# Nanobody substitutions against a bacterial cytoplasmic protein

An aspartate sitting directly after two leucines on a strand was the most distinctive residue of this site, placing a negative charge beside a hydrophobic surface. The target was a bacterial cytoplasmic protein, and the binder was a 115-residue nanobody (VHH).

Target sequence: MVIGACKIVLRIPDSQSLKSKRYIVRKIKDRVRHRFNVSISEVDDQDLWQVTSIGFATVSNDRKIVQSTLDQVVNMVEDMGVGELLDYTIEIL

Starting nanobody: QVQLQESGGGLVQPGGSLRLSCAASGSDISKYSIGWYRQPPGKQREWVATINSGGITHYADSVKGRFAISRDNAKNTVYLQMNDLKPEDTAVYYCNAQSLFFNSWGQGTQVTVSS

Folding the sequences together gives this model.
């Protein structure tokens, strides 16, 4: 059993309230869950208006599938253009 | 778990400079993405700058060209060089360290820009 986890830190410069940030976070989660079999949530920075930390995880029997899924989710989030990717961290367990 | 202590704040005139330090203990800072945030009087905490574990830097538009974030892994410390300071830079500045499983904050250092 192979488990992959990723945390991204995303700057959302156009957000001016917690409500507007939560809407953008929901849009990210919905897009990602539509295309990928991952568990995804905002895991930190819930009280910041213009920064979010989003964590996601996936499981497979194949390390290459896990790595590819995590990489593709990061690429999708960048391609959505809703914010600036400040950092991300991947670990395969 | 990493513990963070900010220092280097103070009172400075407009156009002046300060260097903030974020000293880490309990863990190697090279494993973390380090951010500087600030909270102006009566306002929400806002992002200022980030340096990731690979050394890539990002800046808020309001500080680009005036502030520089840097990392000294040998001293286990991150710096924020603040030049051409303006009254709107007045805030408590916080250091933040993030990794996959951890999110740690310092206690803050006051920066006051006033004539």
């Amino acid at each position: 059993m192979v488990i992959g986890a990723c945390k991204i830190v995303l700057r959302i410069p156009d957000s001016q309230s917690l409500k507007s940030k939560r809407y953008i976070v929901r849009k990210i989660k919905d897009r990602v869950r539509h295309r990928f079999n991952v568990s995804i949530s905002e895991v930190d920075d819930q009280d910041l208006w213009q920064v979010t930390s989003i964590g996601f995880a996936t499981v497979s029997n194949d390390r290459k599938i896990v790595q590819s899924t995590l990489d593709q989710v990061v690429n999708m989030v960048e391609d959505m253009g809703v914010g600036e990717l400040l950092d991300y961290t991947i670990e395969i367990l | 778990q990493v513990q963070l202590q900010e220092s280097g704040g103070g009172l400075v005139q407009p156009g002046g400079s300060l260097r903030l330090s974020c000293a880490a203990s309990g863990s190697d800072i090279s494993k973390y993405s380090i951010g500087w945030y600030r909270q102006p009087p009566g306002k929400q905490r806002e992002w200022v700058a980030t340096i990731n574990s690979g050394g890539i830097t990002h800046y808020a538009d309001s500080v680009k060209g005036r502030f520089a974030i840097s990392r000294d892994n040998a001293k286990n410390t991150v710096y924020l060089q603040m030049n051409d300071l303006k009254p709107e830079d007045t805030a408590v500045y916080y250091c933040n360290a993030q990794s996959l499983f951890f999110n740690s904050w310092g206690q803050g250092t006051q920066v006051t820009v006033s004539s």

None of these binders was made or assayed, and all structures and outcomes were computed. Numbering runs sequentially along each chain and follows no antibody scheme.

In the starting model, binder S33 in CDR1 and N52 in CDR2 met that aspartate, target D87, while binder H58 lay against target E84 and L86. CDR3 covered target K7 and its neighbors, and the framework reached target R11, L48, W49, V51 and L86. Each mutant was built on, and compared with, the current lead, initially the starting nanobody.

## N to Y at position 52

This CDR2 mutant underperformed badly in silico. Binder N52 had rested against target D87, but with tyrosine the nanobody could not be placed reliably. The ring may have been too bulky for the space, although there were no dependable new contacts to confirm that.

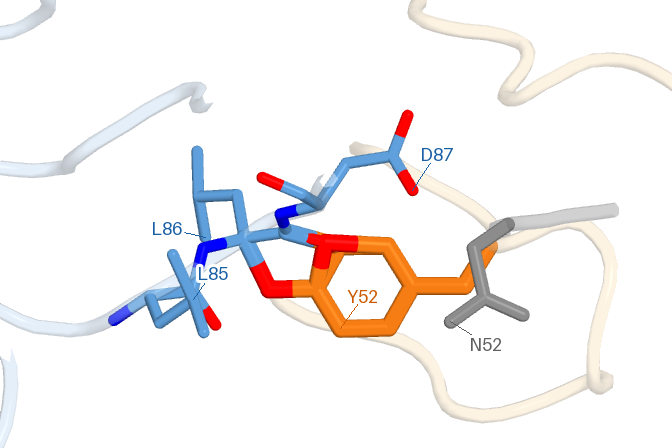
N to Y at binder position 52 near target L85, L86 and D87, with the old side chain gray, the new one orange and target residues blue. Dashes in these pictures mark polar contacts in a single prediction; the text goes by what most predictions agree on, which may be fewer bonds.

## F to L at position 102

Predicted binding was essentially unchanged by this CDR3 substitution, and it was not kept. Binder F102 had only grazed target K7, whereas L102 hydrogen-bonded to it through the backbone. Such a bond needs no particular side chain, which may explain the tolerance.

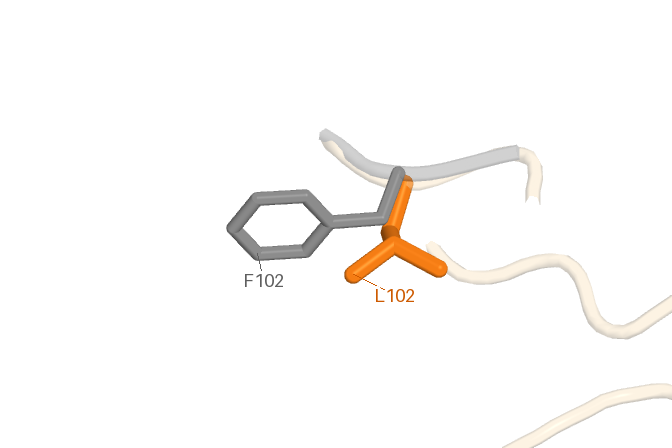
F to L at binder position 102, with no target residue near enough to be drawn.

## N to Y at position 52 and L to N at position 100

With both substitutions, predicted binding was much weaker. Binder N52 had touched target D87, and L100 in CDR3 had nestled against target A5, C6, K7 and E91. The mutant gave no trustworthy complex. Asparagine is a poor substitute for leucine's nonpolar surface, but Y52 alone had already caused a large drop, so the effect of N100 remained unknown.

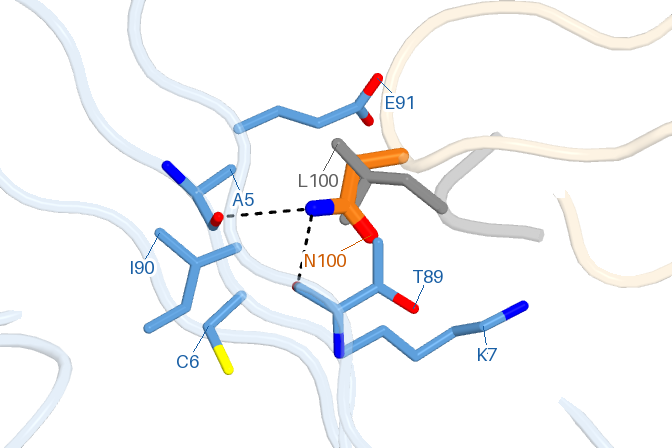
L to N at binder position 100, among target A5, C6, K7, T89, I90 and E91.

## L to F at position 100, F to Y at position 101 and N to D at position 103

This CDR3 mutant also underperformed by a wide margin in silico, and its binding geometry was unresolved. Alongside the L100 contacts, binder F101 had brushed target E91 and binder N103 had hydrogen-bonded to target D44. Crowding at position 100 or repulsion between the two aspartates could have been responsible, but neither was isolated.

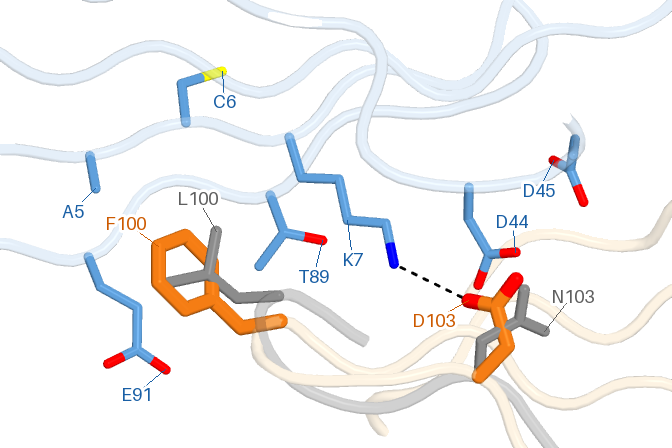
L to F at binder position 100 and N to D at position 103, with target residues including K7, D44, D45 and E91.

## H to F at position 58 and Q to S at position 98

The pair outperformed the starting nanobody in silico and became the current lead. In CDR2, F58 gave up histidine's hydrogen bond to target E84 but stayed against E84 and L86. In CDR3, S98 kept glutamine's bond to target K7 and dropped those to target D45 and S53.

Elsewhere, binder N52 gained a hydrogen bond to the target L86 backbone, and binder S53 bonded to target D87 through both backbone and side chain. Binder N103 lost its bond to target D44. A nonpolar ring beside leucine and a better-seated CDR2 plausibly outweighed the losses, though neither substitution could be credited alone.

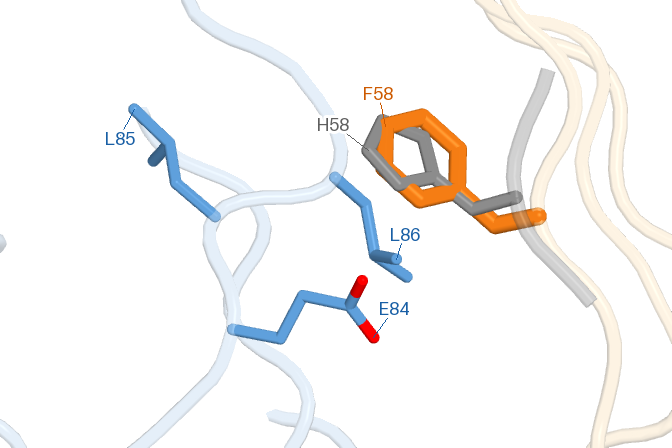
H to F at binder position 58, beside target E84, L85 and L86.

## S to D at position 99, F to W at position 101 and N to Y at position 103

These CDR3 substitutions left predicted binding about level and were not carried forward. Binder D99 preserved the backbone bond to target K7. Binder W101 turned a glancing contact with target E91 into packing and a hydrogen bond, while Y103 kept asparagine's contacts and added packing against target D45. However, binder F102 lost the backbone bond it made to target K7 in the current lead, so gains and losses may have cancelled.

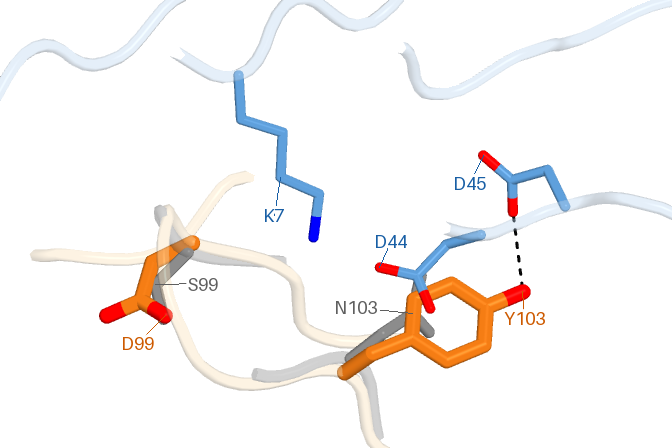
N to Y at binder position 103 and S to D at position 99, with target K7, D44 and D45.

## T to Y at position 50

Tyrosine at this CDR2 position weakened predicted binding. Binder T50 had touched target L86, and Y50 extended to V9 and D87 as well. Meanwhile, binder S33 lost its packing against target D87, and binder F102 and N103 lost hydrogen bonds to target K7 and D45, respectively. The ring seemed to gain its surface at the expense of other contacts.

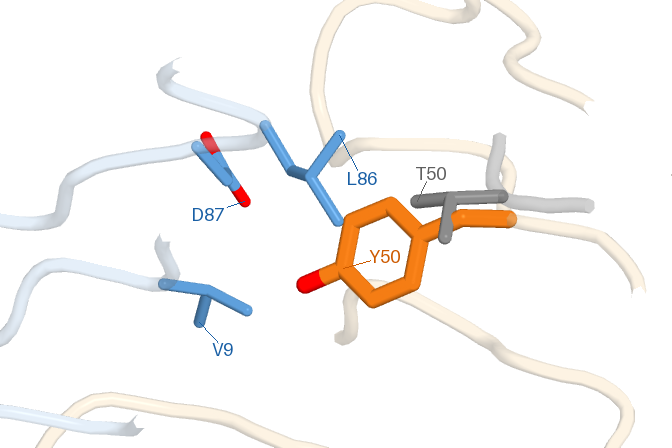
T to Y at binder position 50, with target V9, L86 and D87.

## F to W at position 58 and L to A at position 100

Predicted binding fell sharply, and no reliable arrangement of the two proteins emerged. Tryptophan enlarged the ring that had lain against target E84 and L86, while alanine removed most of the side chain that had met target A5, C6, K7 and E91. Overfilling one spot, emptying the other, or both could explain the loss.

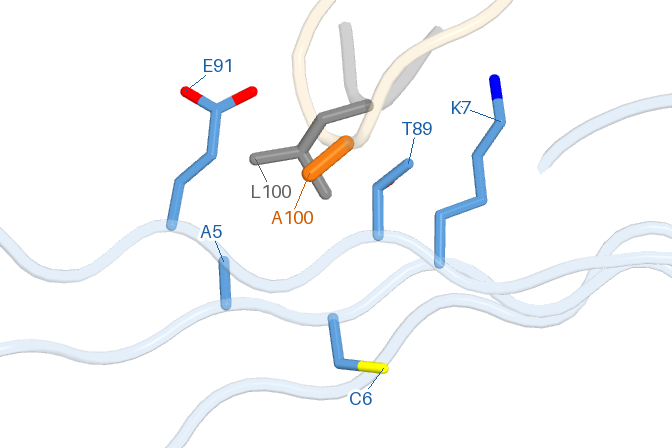
L to A at binder position 100, near target A5, C6, K7, T89 and E91.

## S to G at position 53

The glycine mutant underperformed in silico. Binder G53 retained the backbone hydrogen bond to target D87 but had no hydroxyl for the side-chain bond. That loss, or glycine's extra flexibility in CDR2, probably accounted for the decline.

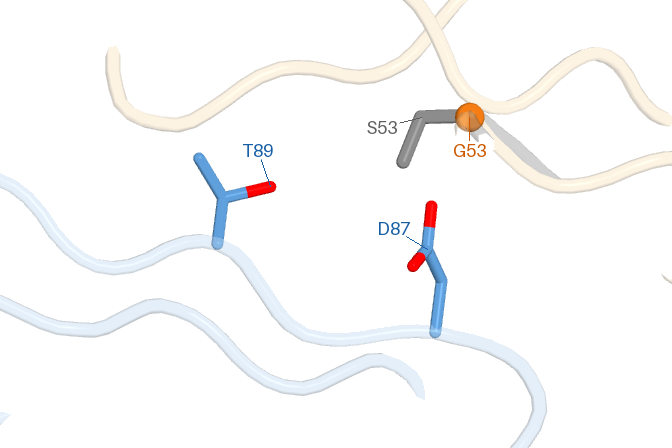
S to G at binder position 53, near target D87 and T89.

## S to Y at position 33

Predicted binding was stronger with this CDR1 substitution, which joined F58 and S98 in the current lead. Serine had packed only against target D87, whereas tyrosine spanned V9, L86 and D87. Covering those hydrophobic side chains apparently outweighed losing binder T50's packing against target L86 and binder N103's bond to target D45. Binder Y50 had reached the same patch, suggesting that the position from which the ring approached mattered.

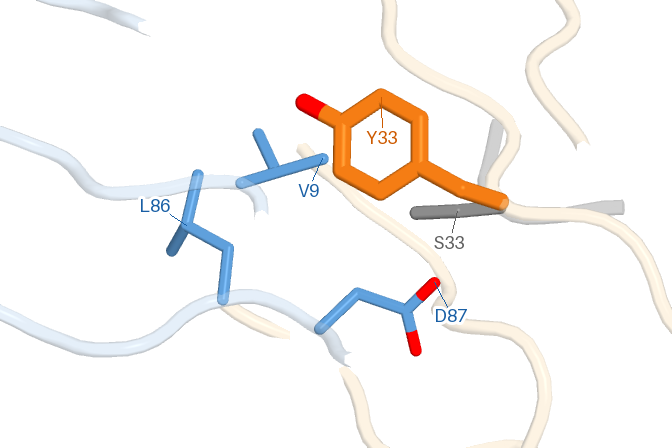
S to Y at binder position 33, with target V9, L86 and D87.

## Y to T at position 33, F to L at position 58 and N to D at position 103

This mutant greatly underperformed the current lead in silico. Binder T33 hydrogen-bonded to target D87 but no longer reached V9 or L86, and binder L58 lost target E84. Binder D103 brought a negative charge close to target D44 and D45.

Framework contacts with target L48 and V51 also disappeared, from binder Y37 and W47, as did binder N52's bond to the target L86 backbone. Reduced packing and charge repulsion may both have contributed.

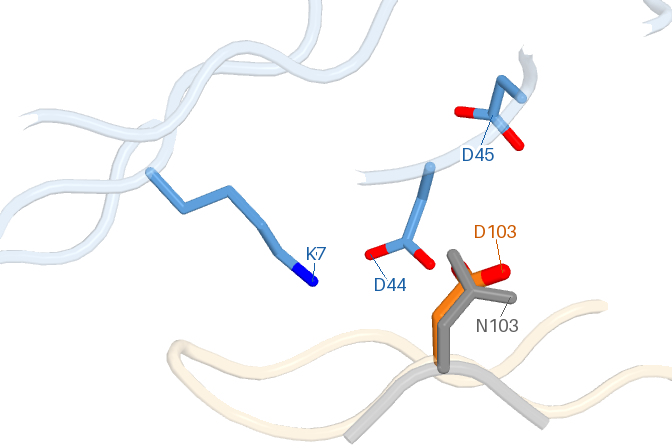
N to D at binder position 103, near target K7, D44 and D45.

## Y to K at position 33, S to K at position 99 and L to V at position 100

Together these gave weaker predicted binding. Binder K33 kept target V9 and D87 but lost L86, and binder K99 added a salt bridge to target E91. Binder V100 traded target K7 for T89 and I90, including a backbone bond to T89.

Other contacts appeared, among them a salt bridge from binder D61 to target R11, but binder S98 lost its hydrogen bond to target K7. The additions apparently did not compensate for the losses at target L86 and K7.

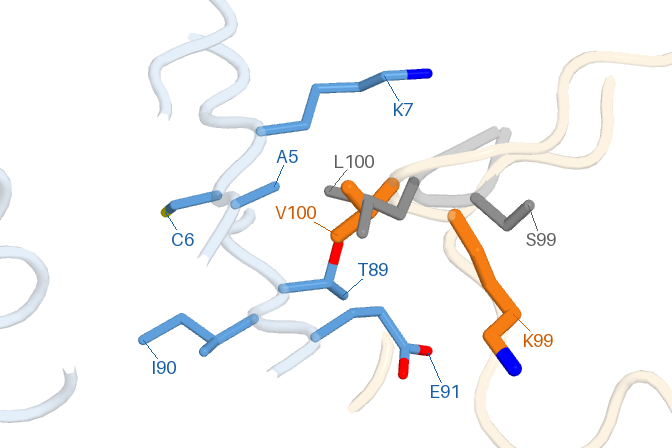
L to V at binder position 100 and S to K at position 99, with target residues including K7, T89, I90 and E91.

## S to D at position 53

Aspartate here made predicted binding far weaker. The hydrogen bonds from binder S53 to target D87 vanished, leaving two carboxylates close together. Replacing a hydrogen-bond donor with a like charge was the likely cause.

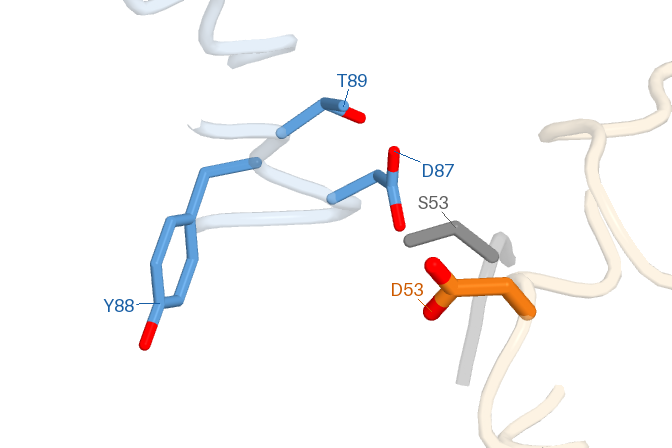
S to D at binder position 53, beside target D87, Y88 and T89.

## Y to F at position 33

Removing just the tyrosine hydroxyl produced a mutant that underperformed severely in silico. Binder F33 still covered target V9, L86 and D87. Farther away, binder S98 lost its bond to target K7, and binder D61 gained a salt bridge to target R11. These changes did not readily explain so large a drop.

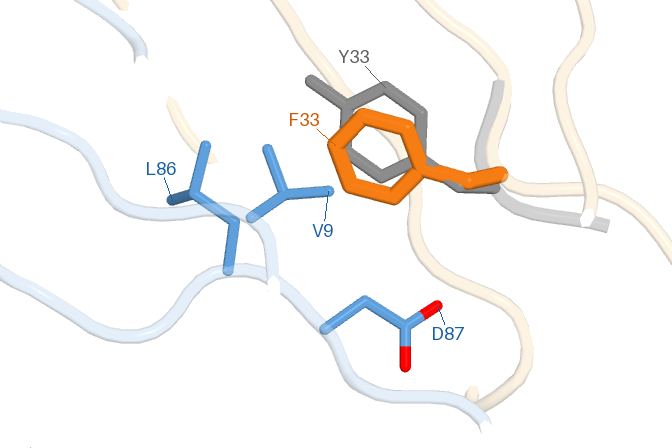
Y to F at binder position 33, with target V9, L86 and D87.

## S to G at position 99 and N to G at position 103

Two glycines in CDR3 weakened predicted binding. Binder G99 maintained the backbone bond to target K7, but G103 lost asparagine's contact with target D44 and found no lasting replacement. A floppier loop may have added to the cost.

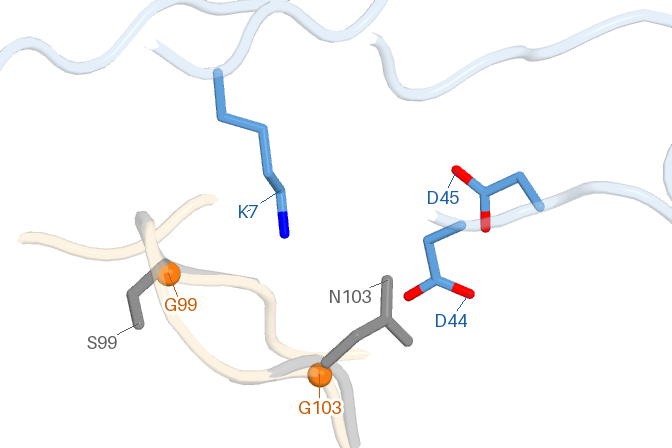
N to G at binder position 103 and S to G at position 99, near target K7, D44 and D45.

## G to R at position 54, T to I at position 57 and S to A at position 99

This mutant outperformed the current lead in silico, and all three substitutions were carried forward. In CDR2, G54 had scarcely reached target D87. Arginine formed a salt bridge with it, lay against target Y88 and hydrogen-bonded to the Y88 backbone.

Binder position 57 had no persistent target contact before or after, and A99 kept the backbone bond to target K7. Binder R54 was therefore the most plausible contributor, although it was never tried alone.

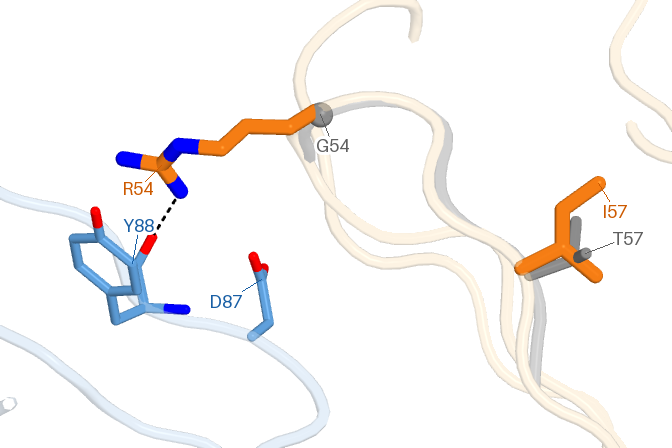
G to R at binder position 54 and T to I at position 57, with target D87 and Y88.

## T to N at position 50, S to A at position 53 and F to M at position 58

In silico, this CDR2 mutant roughly matched the current lead, which stayed in place. Binder N50, like threonine, only skimmed target L86. Binder A53 kept just the backbone bond to target D87, and M58 held target L86 but not E84. Binder R54 lost its salt bridge, and binder W47 its contact with target V51.

The contacts did not explain why these losses were tolerated. The result did suggest that the serine hydroxyl at position 53 was dispensable in this setting.

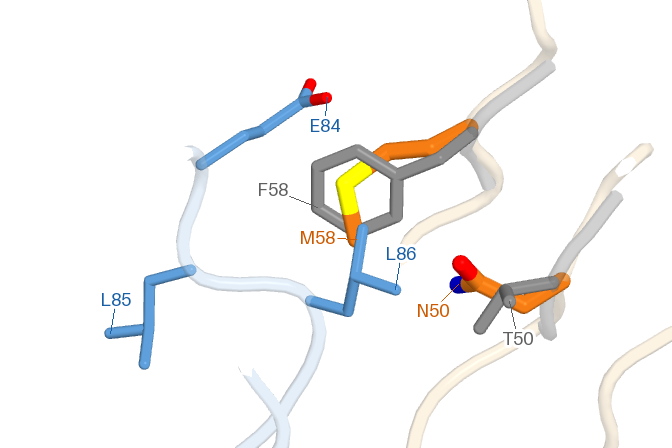
F to M at binder position 58 and T to N at position 50, near target E84, L85 and L86.

## N to H at position 52, S to K at position 98 and N to R at position 103

Predicted binding was much weaker, and the model settled on no convincing complex. Binder N52, S98 and N103 had hydrogen-bonded to the target's L86 backbone, K7 and D45, respectively. All three replacements were larger, and K98 may have put a positive charge beside target K7, but their separate effects were unknown.

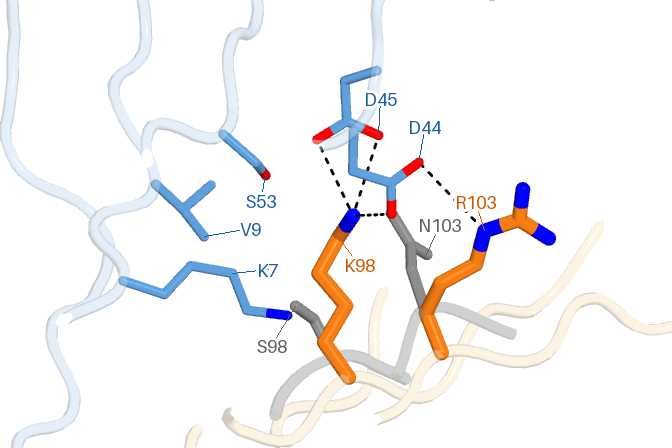
S to K at binder position 98 and N to R at position 103, with target K7, V9, D44, D45 and S53.

## The final nanobody

The best design overall carried S to Y at position 33, G to R at position 54, T to I at position 57, H to F at position 58, Q to S at position 98 and S to A at position 99. Its predicted binding was far stronger than that of the starting nanobody, and its interface was modelled with confidence.

Final sequence: QVQLQESGGGLVQPGGSLRLSCAASGSDISKYYIGWYRQPPGKQREWVATINSRGIIFYADSVKGRFAISRDNAKNTVYLQMNDLKPEDTAVYYCNASALFFNSWGQGTQVTVSS

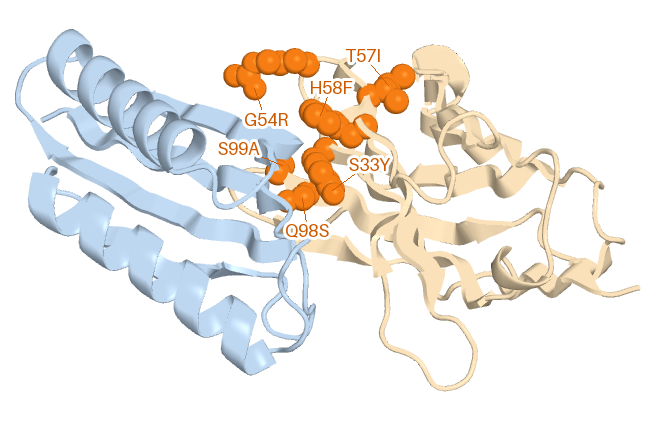
The whole final complex, with the target pale blue, the binder pale orange and side chains that differ from the start as orange spheres.

## What this target wanted from a binder

Around target V9, L86 and D87, the predictions favored hydrophobic cover combined with hydrogen-bond donors. On the binder, that meant tyrosine at position 33, where phenylalanine was no substitute, asparagine at 52, and a small residue such as serine at 53. Arginine at 54 and a nonpolar side chain at 58 each belonged to a favored combination.

Around target K7, the favored CDR3 had a small polar residue at 98, leucine at 100, and backbone hydrogen bonds from 99 and 102, where side chains could vary. A neutral residue at 103 faced target D44 and D45. Binder Y37, Q44, R45, W47 and W105 completed the interface from the framework, mostly against target L48, W49 and V51.

The predictions argued against aspartate or glycine at binder position 53 and tyrosine at 50 or 52. With less certainty, because the substitutions came in groups, they also disfavored a charge at 103, glycines in CDR3 and replacing L100. Extra contacts did not reliably strengthen predicted binding, particularly when existing hydrogen bonds to target K7 were lost.